Side-chain swaps in a minibinder for an IS3 family transposase

The target was an IS3 family transposase from Mammaliicoccus.

Target sequence: MSAKKLTLEEQKEIEIYVLKVRDKYLEEESKKDKKAFKNATYKTIYDLKGEYPVKQLLQIFGIPKSNYYNWLNREPSKRDIENEALKKDILDIYHKSNETYGYRRIYHYIREELGKPVNHKRIQRLMNELGLKGQSHENKKE

Starting minibinder: SEEEERIEAELLAMPEEELYSLFYNYYRYLYEKNYDGGGDSPAVRLFSEAEAEKLARYVPRFRRALWADDDQ

Structure prediction before any mutation:
């Protein structure tokens, strides 16, 4: 493996370009806080890893290697875990109802029978993500 | 040095949101100054060269502080 040395000017050009890409991700954040900087940095390394070695990108940002790989393998957020569990509940109830329940009946079942405090709009959104129709409660297609 | 201690104290006294907003704009200044021709860009107008030089000296400390609580 040959060790290719970049000129100082080439290294500067790459660094400035990489910072521009992070700026794009920072602009997508609602706040310019510590969490936003970290997320934008991670996204930038992930975006550019096919163009530059990850080691080089880590050096540019001064980020420990373990931070990036921990982020890459990160566990789902608490909200993501809850949403996935709710999707499983929605599918189970929808299936048991022979695909007749809309989101309001599924919402009431989850609150009343499963005892899970949840907003009905959250259930509606998750049903939309699953492709389940909230207004079609009976098999009228045939 | 004494100047460096004063600058660090000013940065450490900033509310966190202001600090990160400052460095967000500083990184835009660096990019726009070096690649977009500089003169009339919004980020370049936010900083004098003296202010930018002062902030450049704190970039390594800012980067270390950003990742310090995640370092294992």
């Amino acid at each position: 493996m040959s060790a290719k040395k970049l000129t100082l000017e080439e290294q500067k050009e790459i660094e400035i370009y990489v910072l521009k890409v992070r700026d794009k991700y920072l602009e997508e954040e609602s706040k310019k806080d510590k969490k936003a900087f970290k997320n934008a940095t991670y996204k930038t390394i992930y975006d550019l890893k096919g163009e530059y070695p990850v080691k080089q990108l880590l050096q540019i940002f001064g980020i420990p290697k373990s931070n990036y790989y921990n982020w890459l393998n990160r566990e789902p957020s608490k909200r993501d875990i809850e949403n996935e569990a709710l999707k499983k509940d929605i599918l189970d109830i929808y299936h048991k109802s022979n695909e007749t329940y809309g989101y309001r009946r599924i919402y009431h079942y989850i609150r009343e029978e499963l005892g899970k405090p949840v907003n009905h709009k959250r259930i509606q959104r998750l049903m939309n993500e699953l492709g389940l129709k909230g207004q079609s409660h009976e098999n009228k297609k045939e | 040095s004494e100047e460096e201690e004063r600058i660090e104290a000013e940065l450490l006294a900033m509310p966190e949101e202001e600090l990160y907003s400052l460095f967000y704009n500083y990184y835009r200044y660096l990019y726009e100054k070096n690649y977009d021709g500089g003169g009339d860009s919004p980020a370049v107008r936010l900083f004098s060269e003296a202010e930018a030089e002062k902030l450049a000296r704190y970039v390594p400390r800012f980067r270390r502080a950003l990742w310090a609580d995640d370092d294992q």

All structures and binding effects described here were computed, not measured.

The first design carried Y20D, in the binder's second helix, and was a predicted loss. In the starting binder, Tyr20 lay against the target's Asp33, Lys34 and Phe37, but with aspartate the model could not place the binder reliably. A short acid probably covers Phe37 poorly and may be repelled by Asp33. The starting sequence remained the template, the best design so far and the basis for the next swap.

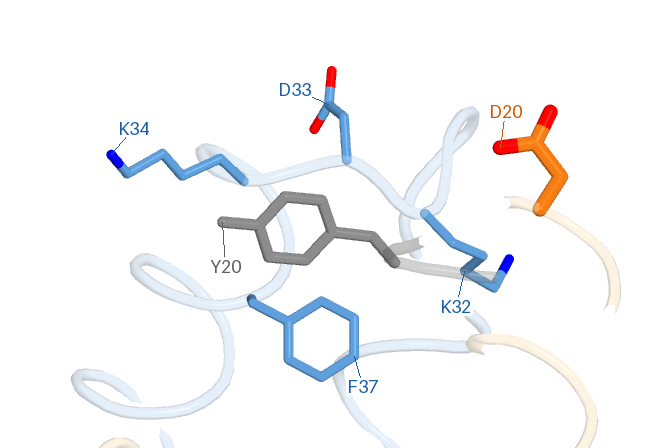
Y20D overlaid on the template's pose, with the old side chain in gray, the new one in orange, and the target's Lys32, Asp33, Lys34 and Phe37 in blue. Each close-up shows one of several predicted models, with close polar atoms joined by dashes; a bond that most other predictions lack is treated as absent in the text.

L66W, in the binder's fourth helix, came out behind in the prediction and was dropped. Leu66 had nestled among the target's Lys34, Phe37 and Lys38, whereas the tryptophan design had no dependable pose. The double ring may be too large for a space that leucine already filled.

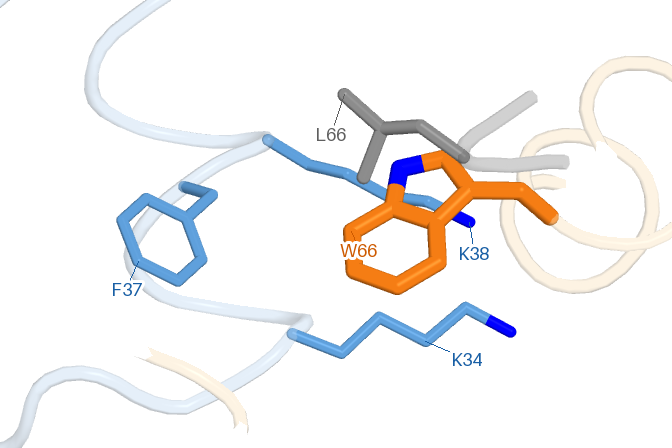
L66W beside the target's Lys34, Phe37 and Lys38.

On the same helix, R63Y was computed to be unfavorable, so the template stood. Arg63 had hydrogen-bonded to the target's backbone at Ile60 and Phe61 and leaned on Phe61. The tyrosine's contacts were uncertain, but a rigid ring plausibly has trouble bringing its hydroxyl to that backbone.

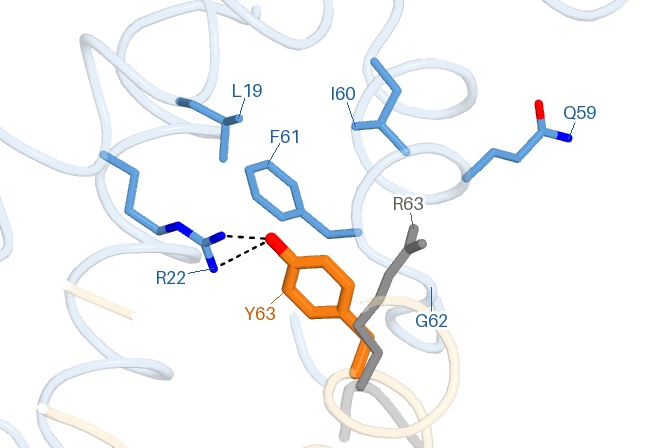
R63Y with target residues including Ile60, Phe61 and Gly62.

The design with E16Y, in the second helix, was less likely to bind, by the model, and was set aside. Glu16 had only grazed the target's Lys34, and the variant settled into no clear binding position. So marginal a contact does not explain the loss.

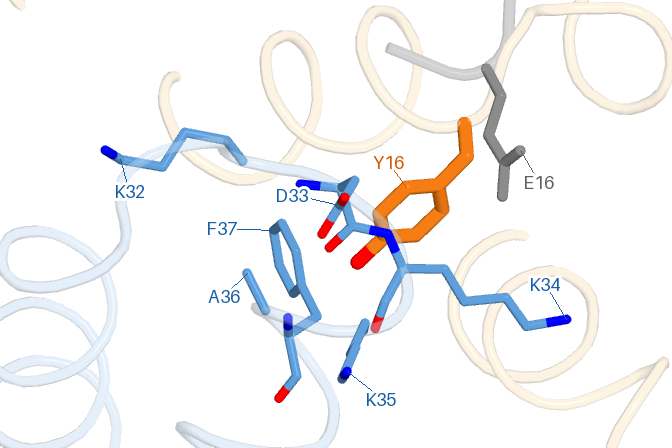
E16Y superimposed on the template's pose, near target residues Lys32 through Phe37.

R63N brought a large predicted gain. Asparagine gave up arginine's hydrogen bond to the target's Ile60, kept the one to the backbone of Phe61, and sat against Phe61 and Gly62. Since it outranked both arginine and tyrosine, a compact polar side chain seems to suit this spot, perhaps because it reaches the backbone with little bulk and few flexible bonds to hold still. This design became the template.

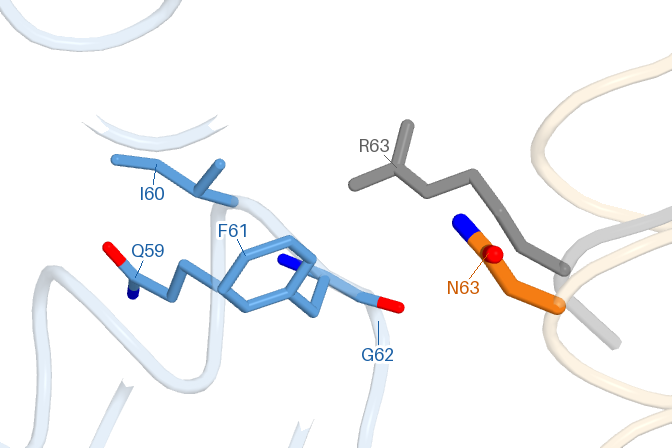
R63N next to the target's Gln59, Ile60, Phe61 and Gly62.

N34H, in the second helix, was predicted to be helpful. Asn34 had rested on the target's Ile16, and histidine kept that contact while adding a hydrogen bond to Glu13. Its ring reaches a little farther than an amide, which probably let it serve both an oily neighbor and an acidic one. The swap was carried forward.

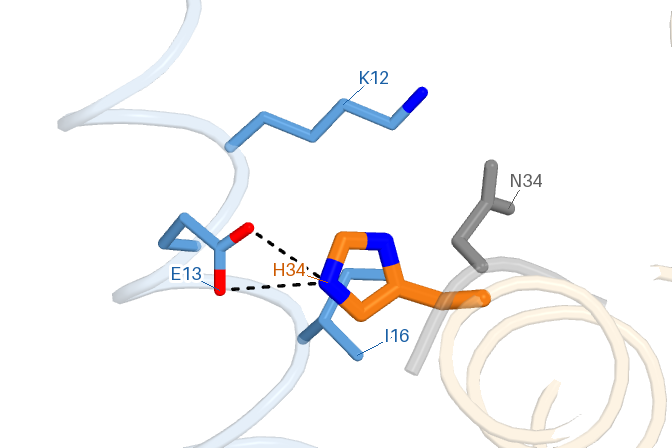
N34H with the target's Lys12, Glu13 and Ile16.

With Y20M, the prediction was essentially unchanged. Methionine met the same target residues as tyrosine: Asp33, Lys34 and Phe37. That suggests a sizable nonpolar surface matters more here than an aromatic ring or a hydroxyl. The template kept Tyr20.

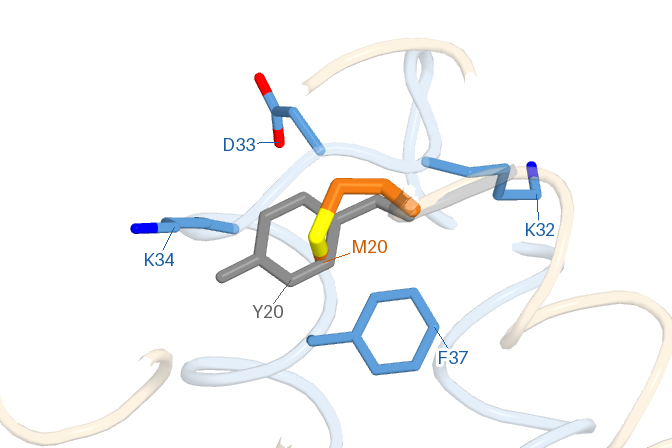
Y20M alongside the target's Asp33, Lys34 and Phe37.

Y20K came out far behind in the prediction and was discarded. Where tyrosine had covered the target's Asp33, Lys34 and Phe37, lysine yielded no trustworthy arrangement. It is long and flexible like methionine, so its charge is the likely culprit. Both charges tried here fared poorly, as would be expected if pressing against Phe37 strips away the water a charged group needs.

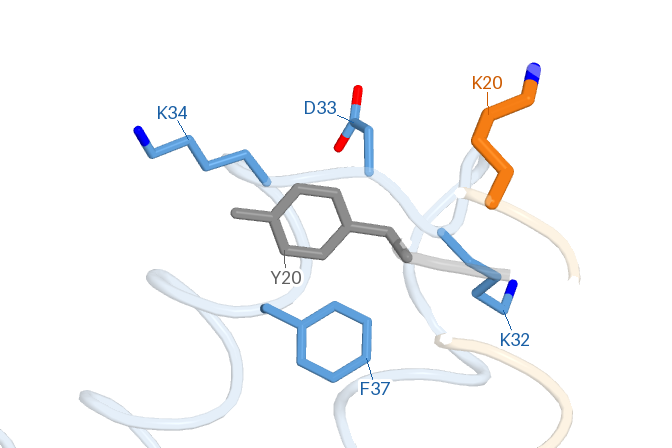
Y20K laid over the template's pose, with the target's Asp33, Lys34 and Phe37.

D69Y, in the binder's tail loop, was computed to be neutral and was not kept. Asp69 had formed salt bridges with the target's Lys34 and Lys38, while tyrosine merely brushed Lys34. The binder's Asp70 also lost its hydrogen bond to the target's Asn67. These polar links may be worth little in a loop where water competes for them.

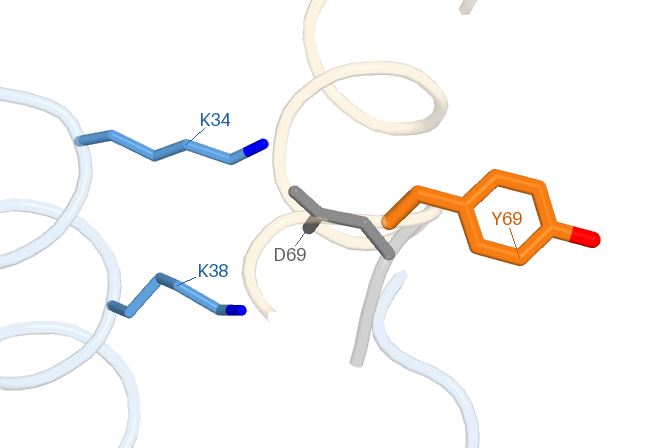
D69Y near the target's Lys34 and Lys38.

A65L, in the fourth helix, made the design more likely to bind, by the model. Both alanine and leucine had only glancing contact with the target's Lys34, so the contacts leave the gain unexplained. Leu65 joined Asn63 and His34 in the template.

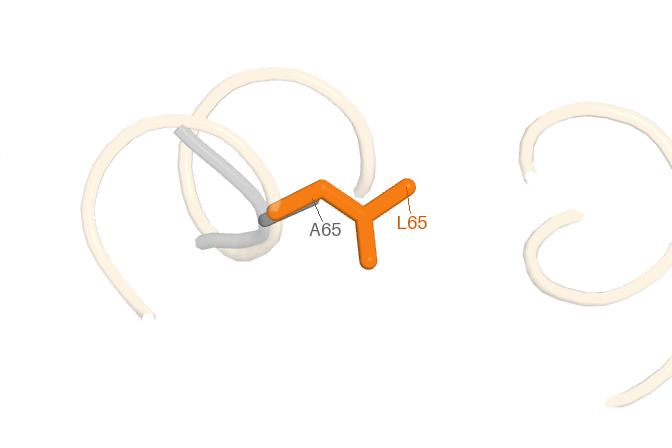
A65L, with no target residue close enough to be drawn.

At the tip of the binder's tail, Q72L was predicted to be harmless but no help. Neither glutamine nor leucine stayed in touch with the target, so the added hydrophobic surface presumably had nothing to cover. Gln72 was retained.

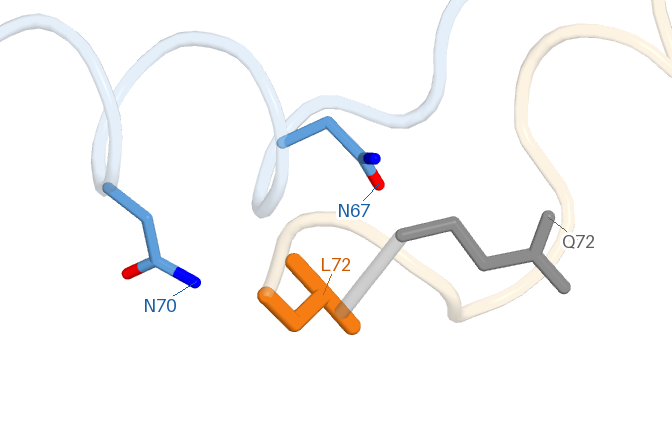
Q72L with the earlier binder laid onto the new pose, showing the target's Asn67 and Asn70.

The Y24F design, altered in the second helix, came out level with the template in the prediction and did not replace it. Tyr24 had pressed against the target's Leu26, Lys32 and Phe37 and hydrogen-bonded to Glu27. Phenylalanine, lacking the hydroxyl, lost the bond but preserved the packing, which implies that the ring did most of the work.

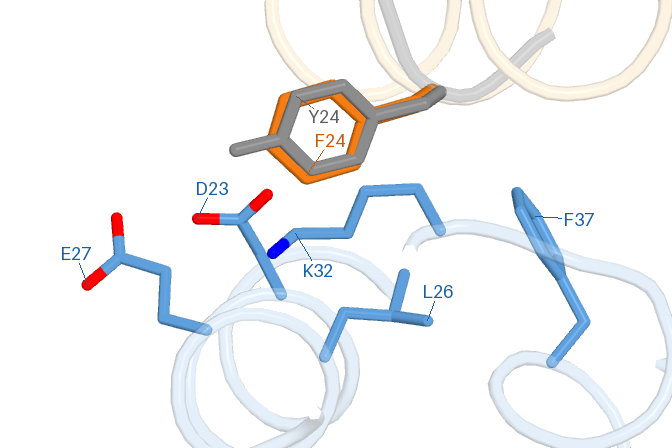
Y24F among the target's Leu26, Glu27, Lys32 and Phe37.

Farther along that helix, L30V produced neither a predicted gain nor a loss. Leucine and the smaller valine both just skimmed the target's Ile16 and Leu19, so there was probably little contact to lose. Leu30 stayed.

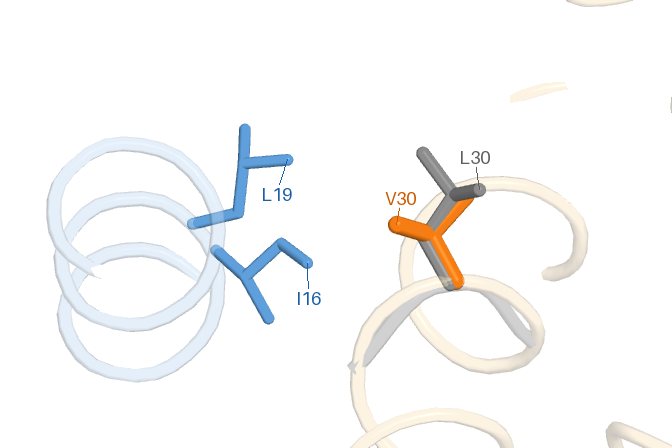
L30V beside the target's Ile16 and Leu19.

D69Y was tried again, now on the template containing Leu65, and again made no real difference to the prediction. Here Asp69 had only a faint contact with the target's Lys38, which tyrosine traded for a faint one with Lys34. The bond from the binder's Asp70 to the target's Asn67 disappeared as before, and the swap was left out.

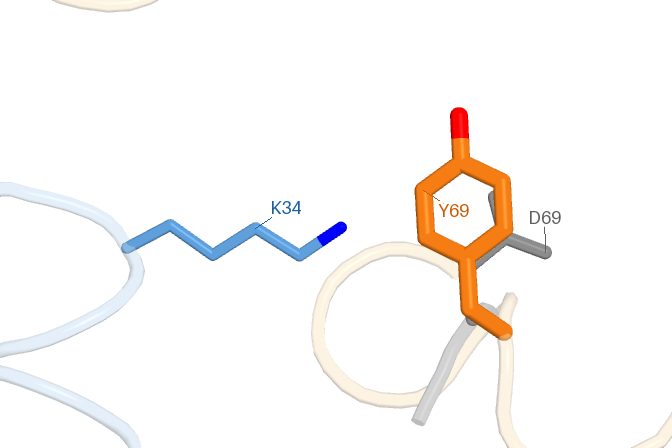
D69Y with the target's Lys34.

D69P was likewise computed to be neutral and was not adopted. Proline had no lasting contact in place of aspartate's light touch on the target's Lys38, and the binder's Asp70 again let go of the target's Asn67. That an acid, an aromatic ring and a proline all ranked alike suggests this loop position contributes little.

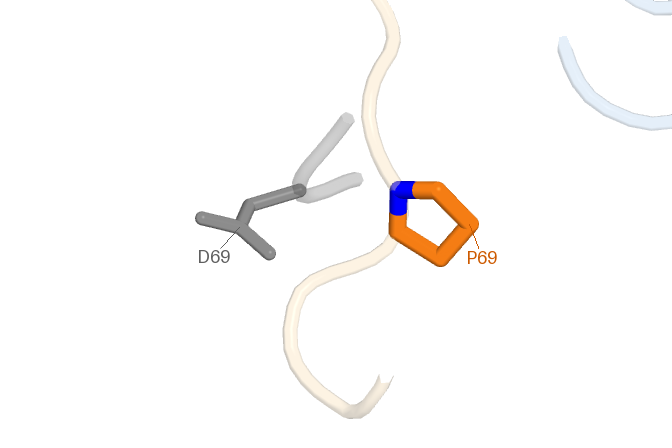
D69P, with no target residue near enough to show.

Y35V, in the second helix, was predicted to be harmful, and the template kept its tyrosine. Tyr35 had stretched across the target's Ile16 and Lys20, whereas valine hardly reached Ile16. The hydrogen bond between the binder's Asp70 and the target's Asn67 also went, but it had vanished without cost in other designs. Lost packing is the likelier cause, perhaps compounded by valine's weaker preference for helices.

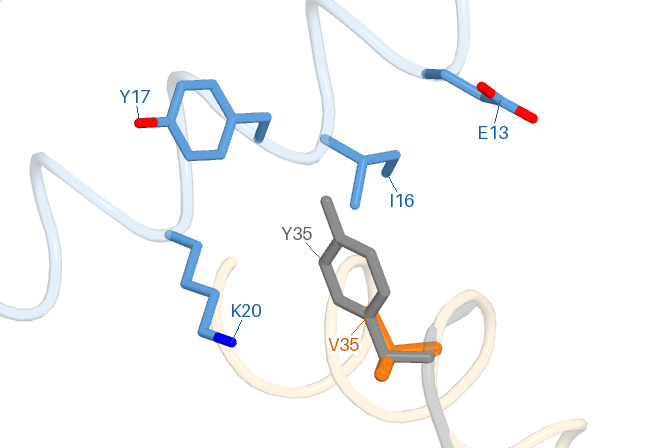
Y35V with the target's Glu13, Ile16, Tyr17 and Lys20.

The best design overall combined R63N, N34H and A65L. It came out far ahead of the starting binder in the prediction, with a confidently modelled interface.

Final sequence: SEEEERIEAELLAMPEEELYSLFYNYYRYLYEKHYDGGGDSPAVRLFSEAEAEKLARYVPRFNRLLWADDDQ

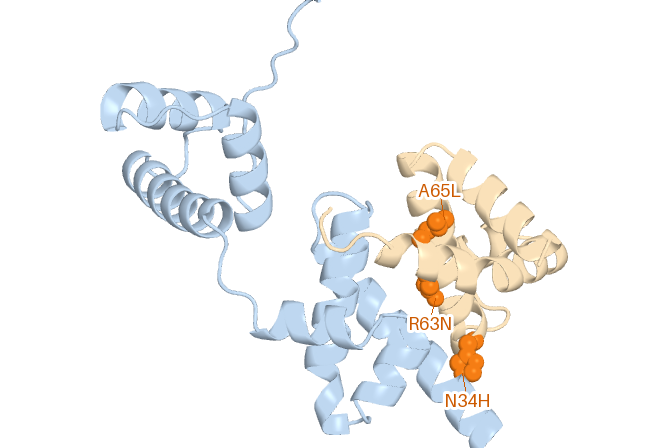
The whole final complex, with the target in pale blue, the binder in pale orange, and the side chains that differ from the start as orange spheres.

For this target, the predictions favored two binder helices presenting broad, mostly nonpolar side chains. The binder's Tyr20, Tyr24, Tyr27, Phe62 and Leu66 gathered around the target's Phe37. Position 20 accepted tyrosine or methionine, position 24 took tyrosine or phenylalanine, and position 35 preferred tyrosine's reach over the target's Ile16 and Lys20. The binder's Tyr31 met the target's Lys20 and Asp23, and its Trp67 lay among the target's Lys38, Thr41, Tyr42, Ile63 and Pro64, though neither was tested by a swap.

The model also favored well-placed polar groups on those helices: a compact asparagine at 63 for the backbone of the target's Phe61, and a histidine at 34 for its Glu13. Leucine beat alanine at 65 for unclear reasons, while the tail swaps made little difference. By these predictions, the things to avoid in the binder are a charge at 20, a long or bulky side chain at 63, tryptophan at 66, valine at 35 and tyrosine at 16.